The target was a winged helix-turn-helix domain-containing protein from Aeromonas. Its site was a patch of strands and adjoining loops, where nonpolar side chains lay beside two aspartates and exposed backbone groups.

Target sequence: MSNKNYKIAEDIIFSAAIFKLSKGERDIKLSNKEAELLEMLCDEAGSVIARGKLQETLWPNQDNTDTNLNRQILSLRRKLESIGLLDAIDTIPRVGYIFCAPVEISGEEEETVATDNIMPTPASMPQPRRQYSRRRYDQ

The starting binder was a 113-residue nanobody (VHH): DVQLVESGGGLVQPGGSLRLSCAASESSSSLGNMAWYRQGPGEQRELVAVITIYGLLYYADSVKGRFTISRDNAKNMVYLLMSNLRPEDTAVYYCNRLSGGPWGQGTQVTVSS

Co-folded model of the target and the binder:
Amino acid sequence: MSNKNYKIAEDIIFSAAIFKLSKGERDIKLSNKEAELLEMLCDEAGSVIARGKLQETLWPNQDNTDTNLNRQILSLRRKLESIGLLDAIDTIPRVGYIFCAPVEISGEEEETVATDNIMPTPASMPQPRRQYSRRRYDQ
Amino acid sequence: DVQLVESGGGLVQPGGSLRLSCAASESSSSLGNMAWYRQGPGEQRELVAVITIYGLLYYADSVKGRFTISRDNAKNMVYLLMSNLRPEDTAVYYCNRLSGGPWGQGTQVTVSS
Repeated sequence: MSNKNYKIAEDIIFSAAIFKLSKGERDIKLSNKEAELLEMLCDEAGSVIARGKLQETLWPNQDNTDTNLNRQILSLRRKLESIGLLDAIDTIPRVGYIFCAPVEISGEEEETVATDNIMPTPASMPQPRRQYSRRRYDQ
Repeated sequence: DVQLVESGGGLVQPGGSLRLSCAASESSSSLGNMAWYRQGPGEQRELVAVITIYGLLYYADSVKGRFTISRDNAKNMVYLLMSNLRPEDTAVYYCNRLSGGPWGQGTQVTVSS
């Protein structure tokens, strides 16, 4: 599992593994889905991500996820605005979303950096981990 | 309401250059995330280039390396510098907010020998 940190617009840190946005001393906690959504948007910053790709990744094997996505986009927008990042997610009608702020990724690629003593469930596709204590987040 | 006025189009030979401008008429409000679009004869309008309020840039593959989008926030202006123009770049060019809104008249670019 990687410990990716995203530096957004030079002064905002998104710490994906701990679901947190920071600007100076201000912290905002993200829900699991908000963090997953923001991670996908940040990985493709400046590129349009189709609604279907977001839906399949966030809610695999579910139908009728339009309302779920719309709610998560709205909630994430409000949290980004509250920390001073305005107009960071734009909607491309009938296509998807684009993350409009510059993003620098400073995470590490080490496969064993995540702790094995706690079972965090940041992904929508959990793997059984009781047999293995190894986790591959970037698969 | 804010209108966006495109200008700078014209007739140019293949390999030539043009600079398009986009101005907000009589508005002091921020333009936000802005884009250039184009619509060729018998085609749907397509996204060409994006510039965000944070300076992030995007270009369609068909124009990457030849077109440059820029903005001047103090003047509420957005520009599209088009270089090495080809006949297939012939279109009416529009600027708009990235998320959409009312379209202006556009500015015609014609690339023909």

Every structure and outcome described here was computed, so all statements about binding are predictions rather than measurements. Residues are numbered sequentially along each chain, without an antibody numbering scheme.

Initially, binder Asn33 in CDR1 hydrogen-bonded to target Asp87 and Asp90, CDR2 covered the area around target Cys100, and CDR3 reached target Asp90 and Ile92. Each step was built on and compared with the reference, meaning the best design up to that point.

## Step 1: position 98

The CDR3 edit p.Leu98Tyr weakened the modelled interaction. Leucine had rested against target Asp90 and Ile92, whereas the tyrosine variant could not be placed reliably. The larger ring may have fitted poorly against this strand. The starting design remained the reference.

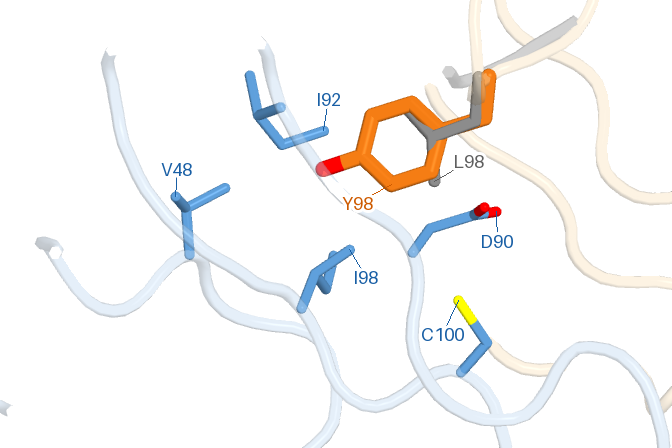
The p.Leu98Tyr variant on the earlier pose, with the old side chain gray, the new one orange and target residues, including Asp90 and Ile92, blue. Dashes in these pictures mark polar contacts in a single prediction; only those that persist from model to model count as bonds in the text.

## Step 2: position 58

In CDR2, p.Tyr58Asn was predicted to stabilize the complex. Tyrosine had only grazed target Gly46; in a shifted pose, asparagine settled against it and hydrogen-bonded to its backbone. Glycine leaves its backbone accessible, which probably suited the compact amide. This variant became the reference.

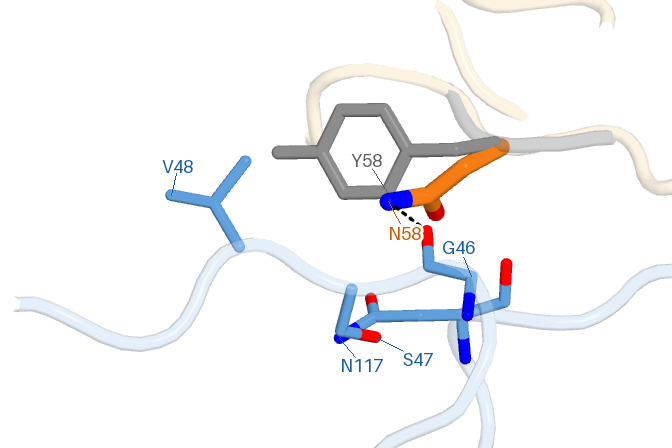
The p.Tyr58Asn edit near target Gly46, Ser47 and Val48, with the old binder overlaid on the new pose.

## Step 3: position 57

The CDR2 edit p.Leu57Arg left the modelled interaction about as strong as before. Although the pose shifted, neither residue made lasting contact with the target, so the added charge apparently found no partner. Leu57 stayed.

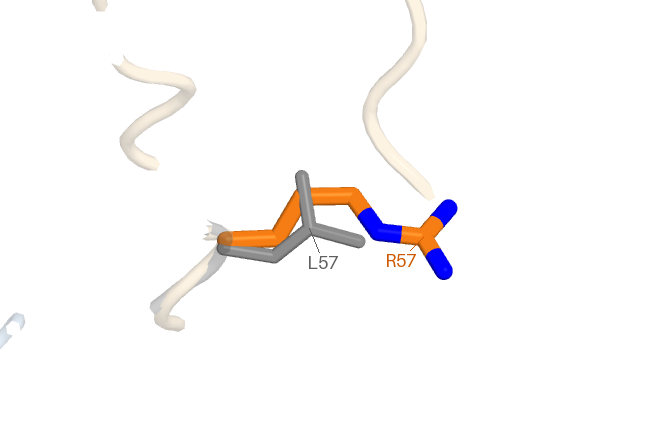
The p.Leu57Arg edit, with the old binder overlaid on the new pose and no target residue near enough to draw.

## Step 4: position 97

Predicted stability was essentially unchanged by p.Arg97Val in CDR3. The binder moved somewhat, but neither arginine nor valine engaged the target steadily in these poses. The reference kept Arg97.

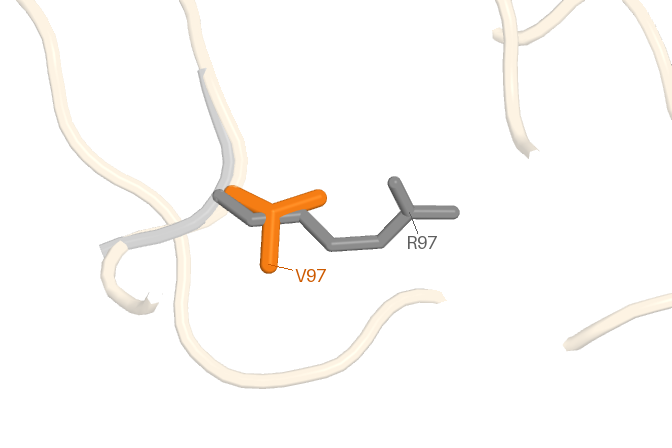
The p.Arg97Val edit, with the old binder superposed on the new pose and no target residue within drawing range.

## Step 5: position 33

With p.Asn33Trp in CDR1, the modelled interaction became much weaker. Asparagine had hydrogen-bonded to target Asp90 and the Asp87 backbone while lying against Asp90 and Cys100. The variant had no dependable binding arrangement and was dropped. A bulky indole probably could not reproduce the small amide's bonding geometry.

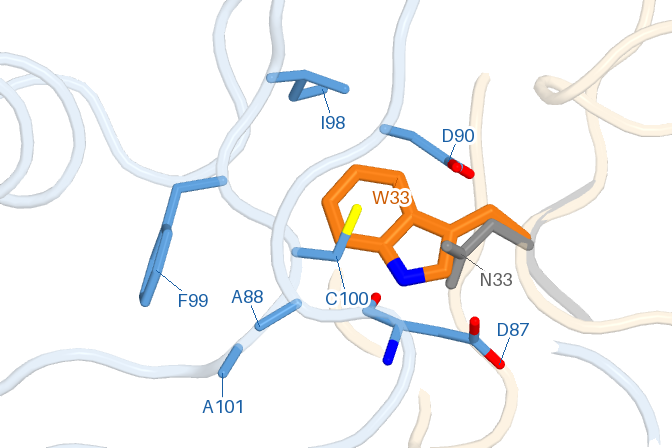
The p.Asn33Trp variant on the earlier pose, near target Asp87, Asp90 and Cys100.

## Step 6: position 54

The CDR2 edit p.Tyr54Val was predicted to destabilize the complex greatly. Tyrosine had contacted target Leu85, Ala101 and Pro102 and hydrogen-bonded to the Leu86 backbone. Valine lacks both the ring's reach and its hydroxyl, which may explain why no convincing pose emerged. Tyr54 was retained.

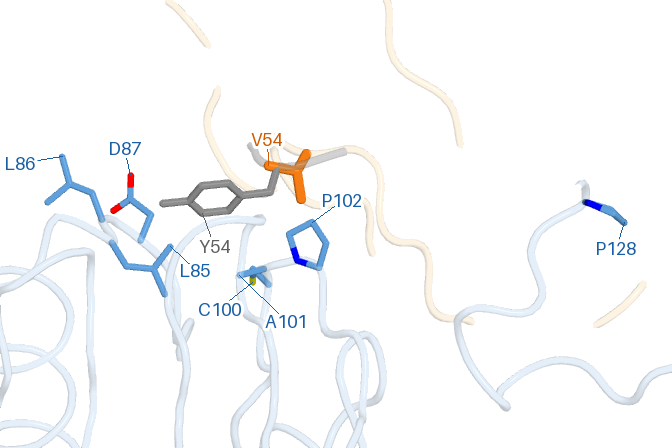
The p.Tyr54Val edit beside target Leu85, Leu86, Ala101 and Pro102.

## Step 7: position 32

Introducing p.Gly32Leu into CDR1 made little difference to predicted stability. The pose shifted, but leucine, like glycine, had no persistent target contact, leaving its nonpolar surface apparently unused. The edit was not kept.

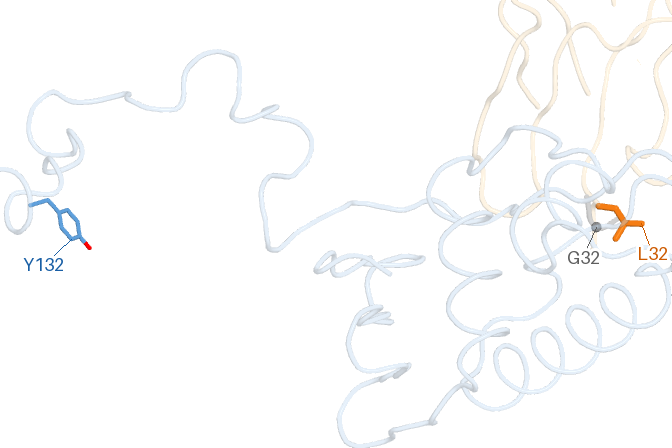
The p.Gly32Leu edit with target Tyr132.

## Step 8: position 56

After p.Leu56Val in CDR2, the modelled interaction held roughly level. Leucine had touched target Ala45, Gly46 and Cys100; with the pose adjusted, valine met Ala101 and Pro102. One set of nonpolar contacts seemed to substitute for the other. The reference retained Leu56.

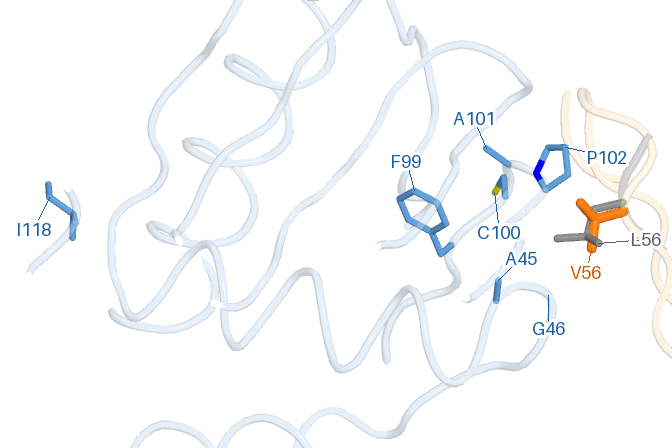
The p.Leu56Val edit among target Ala45, Gly46, Cys100, Ala101 and Pro102.

## Step 9: position 31

The CDR1 edit p.Leu31Ile had no clear effect on predicted stability. Moving the side chain's branch point came with a shift in pose, but neither isomer engaged the target consistently. Leu31 remained.

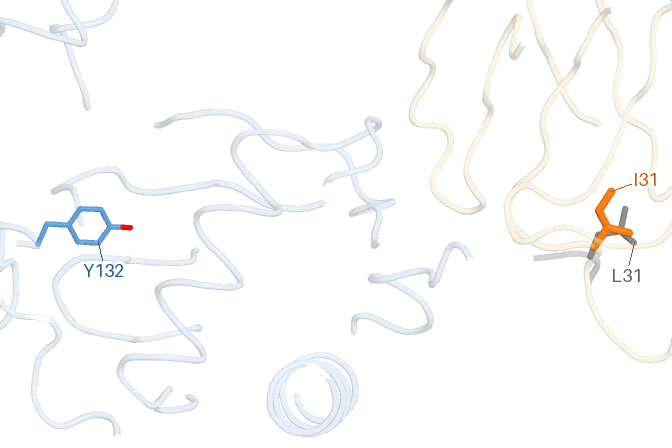
The p.Leu31Ile edit with target Tyr132.

## Step 10: position 32

With p.Gly32Arg in CDR1, the modelled interaction was about the same. In a shifted pose, arginine formed a salt bridge to target Asp87, where glycine had made no regular contact. The cost of desolvating and ordering a flexible charged side chain may have offset that gain. Gly32 stayed.

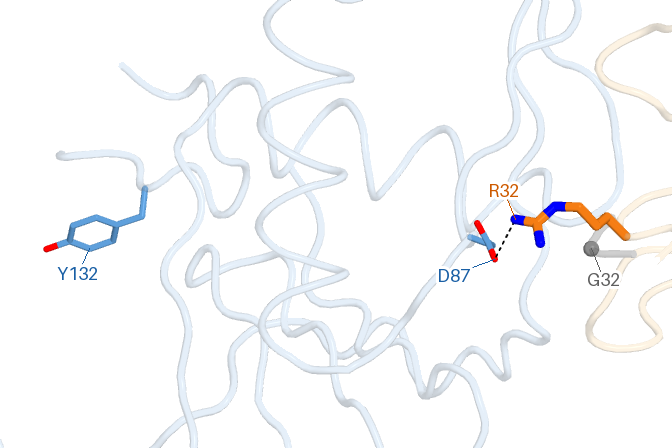
The p.Gly32Arg edit with target Asp87 and Tyr132.

## Step 11: position 99

The modelled interaction grew stronger with p.Ser99Asn in CDR3. Serine had only brushed target Asp90, Thr91 and Pro93. As the pose shifted, asparagine lay against Asp90 and hydrogen-bonded to it, suggesting that its longer side chain brought a donor within reach of the carboxylate. Asn99 joined Asn58 in the new reference.

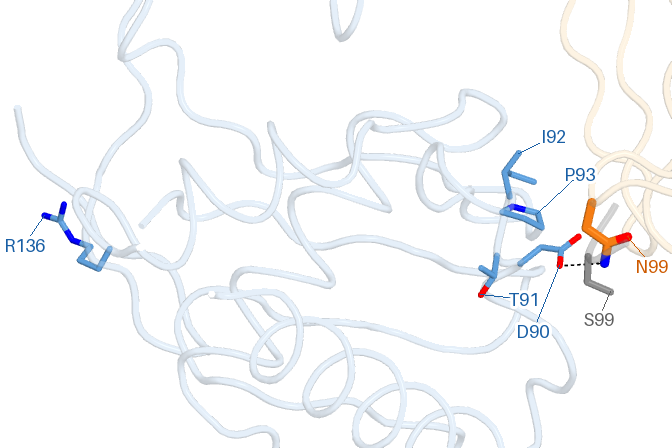
The p.Ser99Asn edit beside target Asp90, Thr91, Ile92 and Pro93.

## Step 12: position 58

In CDR2, p.Asn58Trp was predicted to destabilize the complex severely. Asparagine had by now hydrogen-bonded to target Ser47 as well as the Gly46 backbone. Tryptophan still leaned on Gly46 in a shifted pose but made neither bond, a plausible cause of the loss. The reference was unchanged.

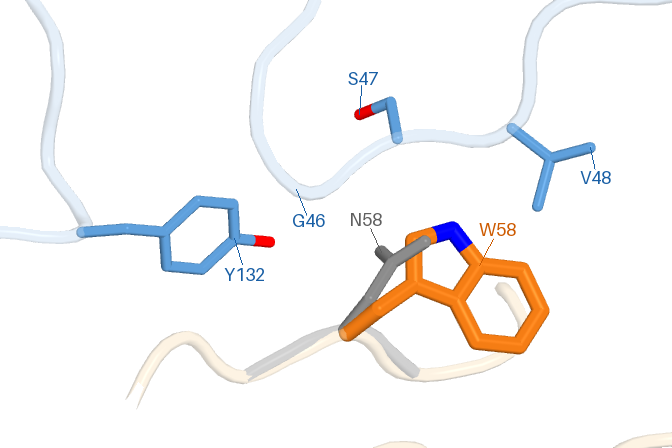
The p.Asn58Trp edit near target Gly46, Ser47 and Val48, with the old binder overlaid on the new pose.

## Step 13: positions 52 and 58

Together, the CDR2 edits p.Thr52Phe and p.Asn58Trp strengthened the modelled interaction. The binder adopted a different pose. Phe52 gave up threonine's hydrogen bond to the target Cys100 backbone, but stayed against Cys100 and also reached Ile98. Trp58 lay on target Ile92, away from asparagine's partners Gly46 and Ser47.

Nonpolar contact with the strands apparently outweighed the lost hydrogen bonds. Since Trp58 alone had fared much worse, its effect depended on Phe52, perhaps through the new pose. Phe52 was never tried alone, so whether it needed Trp58 remained unknown. Both entered the reference.

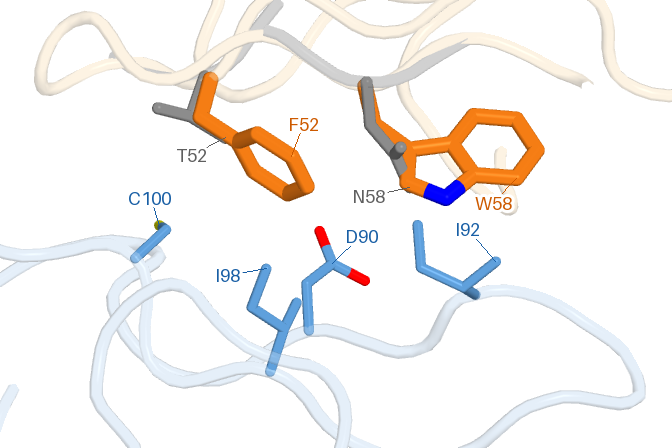
The p.Thr52Phe and p.Asn58Trp edits near target Asp90, Ile92, Ile98 and Cys100, with the old binder overlaid on the new pose.

## Step 14: positions 33 and 97

Combining p.Asn33His in CDR1 with p.Arg97His in CDR3 made the modelled interaction far weaker. His33 preserved the hydrogen bond to the target Asp87 backbone and touched both aspartates, but lost the bond to Asp90. Binder Arg97, unengaged in step 4, formed a salt bridge with Asp87 in this reference, and the shorter, mostly neutral histidine lost that contact. Either loss could have mattered, and neither edit was kept.

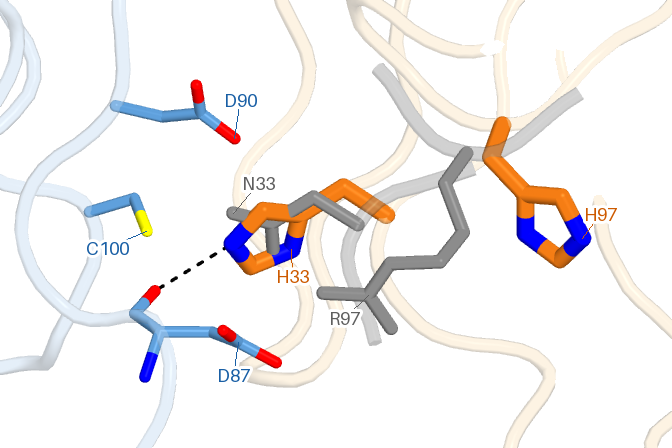
The p.Asn33His and p.Arg97His edits with target Asp87, Asp90 and Cys100.

## Step 15: positions 54 and 99

The pair p.Tyr54Trp in CDR2 and p.Asn99Gly in CDR3 was predicted to destabilize the complex greatly. Tyrosine had nestled among target Leu85, Ala88, Cys100, Ala101 and Pro102 while bonding to the Leu86 backbone. Asparagine had hydrogen-bonded to target Asp90 and the Thr91 backbone. The variant could not be positioned with confidence and was discarded. Crowding by the indole and removal of the amide were both plausible causes, but could not be separated.

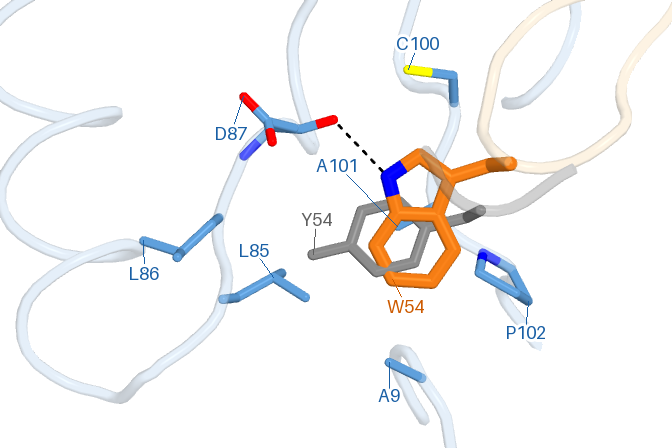
The p.Tyr54Trp edit among target Leu85, Leu86, Cys100, Ala101 and Pro102.

## Step 16: position 32

Predicted stability hardly moved with p.Gly32Ser in CDR1. Serine turned glycine's glancing contact with target Asp87 into a hydrogen bond. As with arginine earlier, a polar contact from here brought no clear benefit, possibly because water satisfied the aspartate equally well. Gly32 was retained.

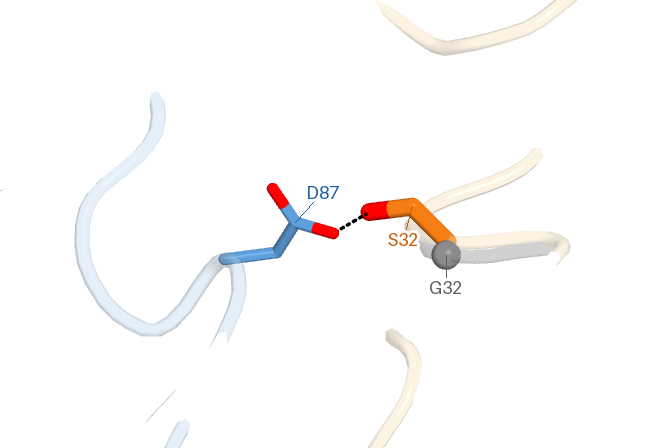
The p.Gly32Ser edit with target Asp87.

## Step 17: positions 53 and 97

With p.Ile53Leu in CDR2 and p.Arg97Asn in CDR3, the modelled interaction weakened sharply. Both residues at position 53 merely skimmed target Leu86 and Asp87. Asn97 lost the salt bridge to Asp87, and binder Tyr54 lost its contact with target Cys100. The missing bridge echoed step 14, but leucine might also have disturbed its neighbour Tyr54, so neither edit could be blamed alone. The reference stood.

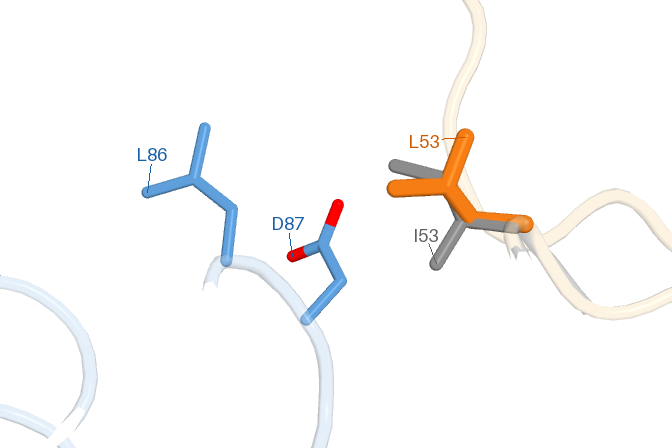
The p.Ile53Leu edit beside target Leu86 and Asp87.

## The resulting design

The best design was the reference from step 13, carrying p.Thr52Phe, p.Tyr58Trp and p.Ser99Asn relative to the start. Its modelled interaction was far stronger than the starting design's, and its interface was predicted with confidence.

Final sequence: DVQLVESGGGLVQPGGSLRLSCAASESSSSLGNMAWYRQGPGEQRELVAVIFIYGLLWYADSVKGRFTISRDNAKNMVYLLMSNLRPEDTAVYYCNRLNGGPWGQGTQVTVSS

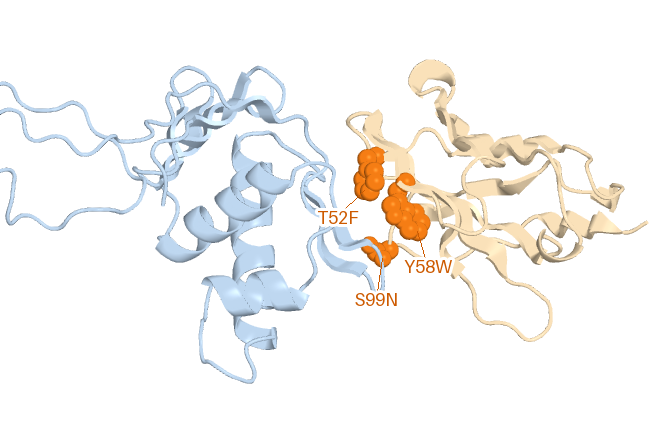
The whole final complex, with the target pale blue, the binder pale orange and side chains that differ from the start as orange spheres.

## What the predictions favored

The predictions favored aromatic CDR2 side chains over the target's nonpolar surface. Binder Tyr54 combined ring packing around target Leu85, Ala101 and Pro102 with a hydrogen bond to the Leu86 backbone. Binder Phe52 and Trp58 together covered target Ile98, Cys100 and Ile92, with framework Leu47 also touching Ile92. Position 56 accepted leucine or valine in the earlier pose. While the binder had Thr52, position 58 preferred asparagine to either aromatic residue tried.

At target Asp90, the favored partners were small amides, binder Asn33 and Asn99, which also bonded to nearby target backbone, with binder Leu98 alongside. Binder Arg97 paired with target Asp87 in the final pose and appeared worth preserving, although no single edit tested it there.

The predictions argued against tryptophan at binder position 33, valine at 54, tyrosine at 98, and Trp58 without Phe52, as well as the paired edits that removed Asn99 or Arg97. Edits at positions 31, 32 and 57 offered no clear gain, even when position 32 acquired a salt bridge or hydrogen bond.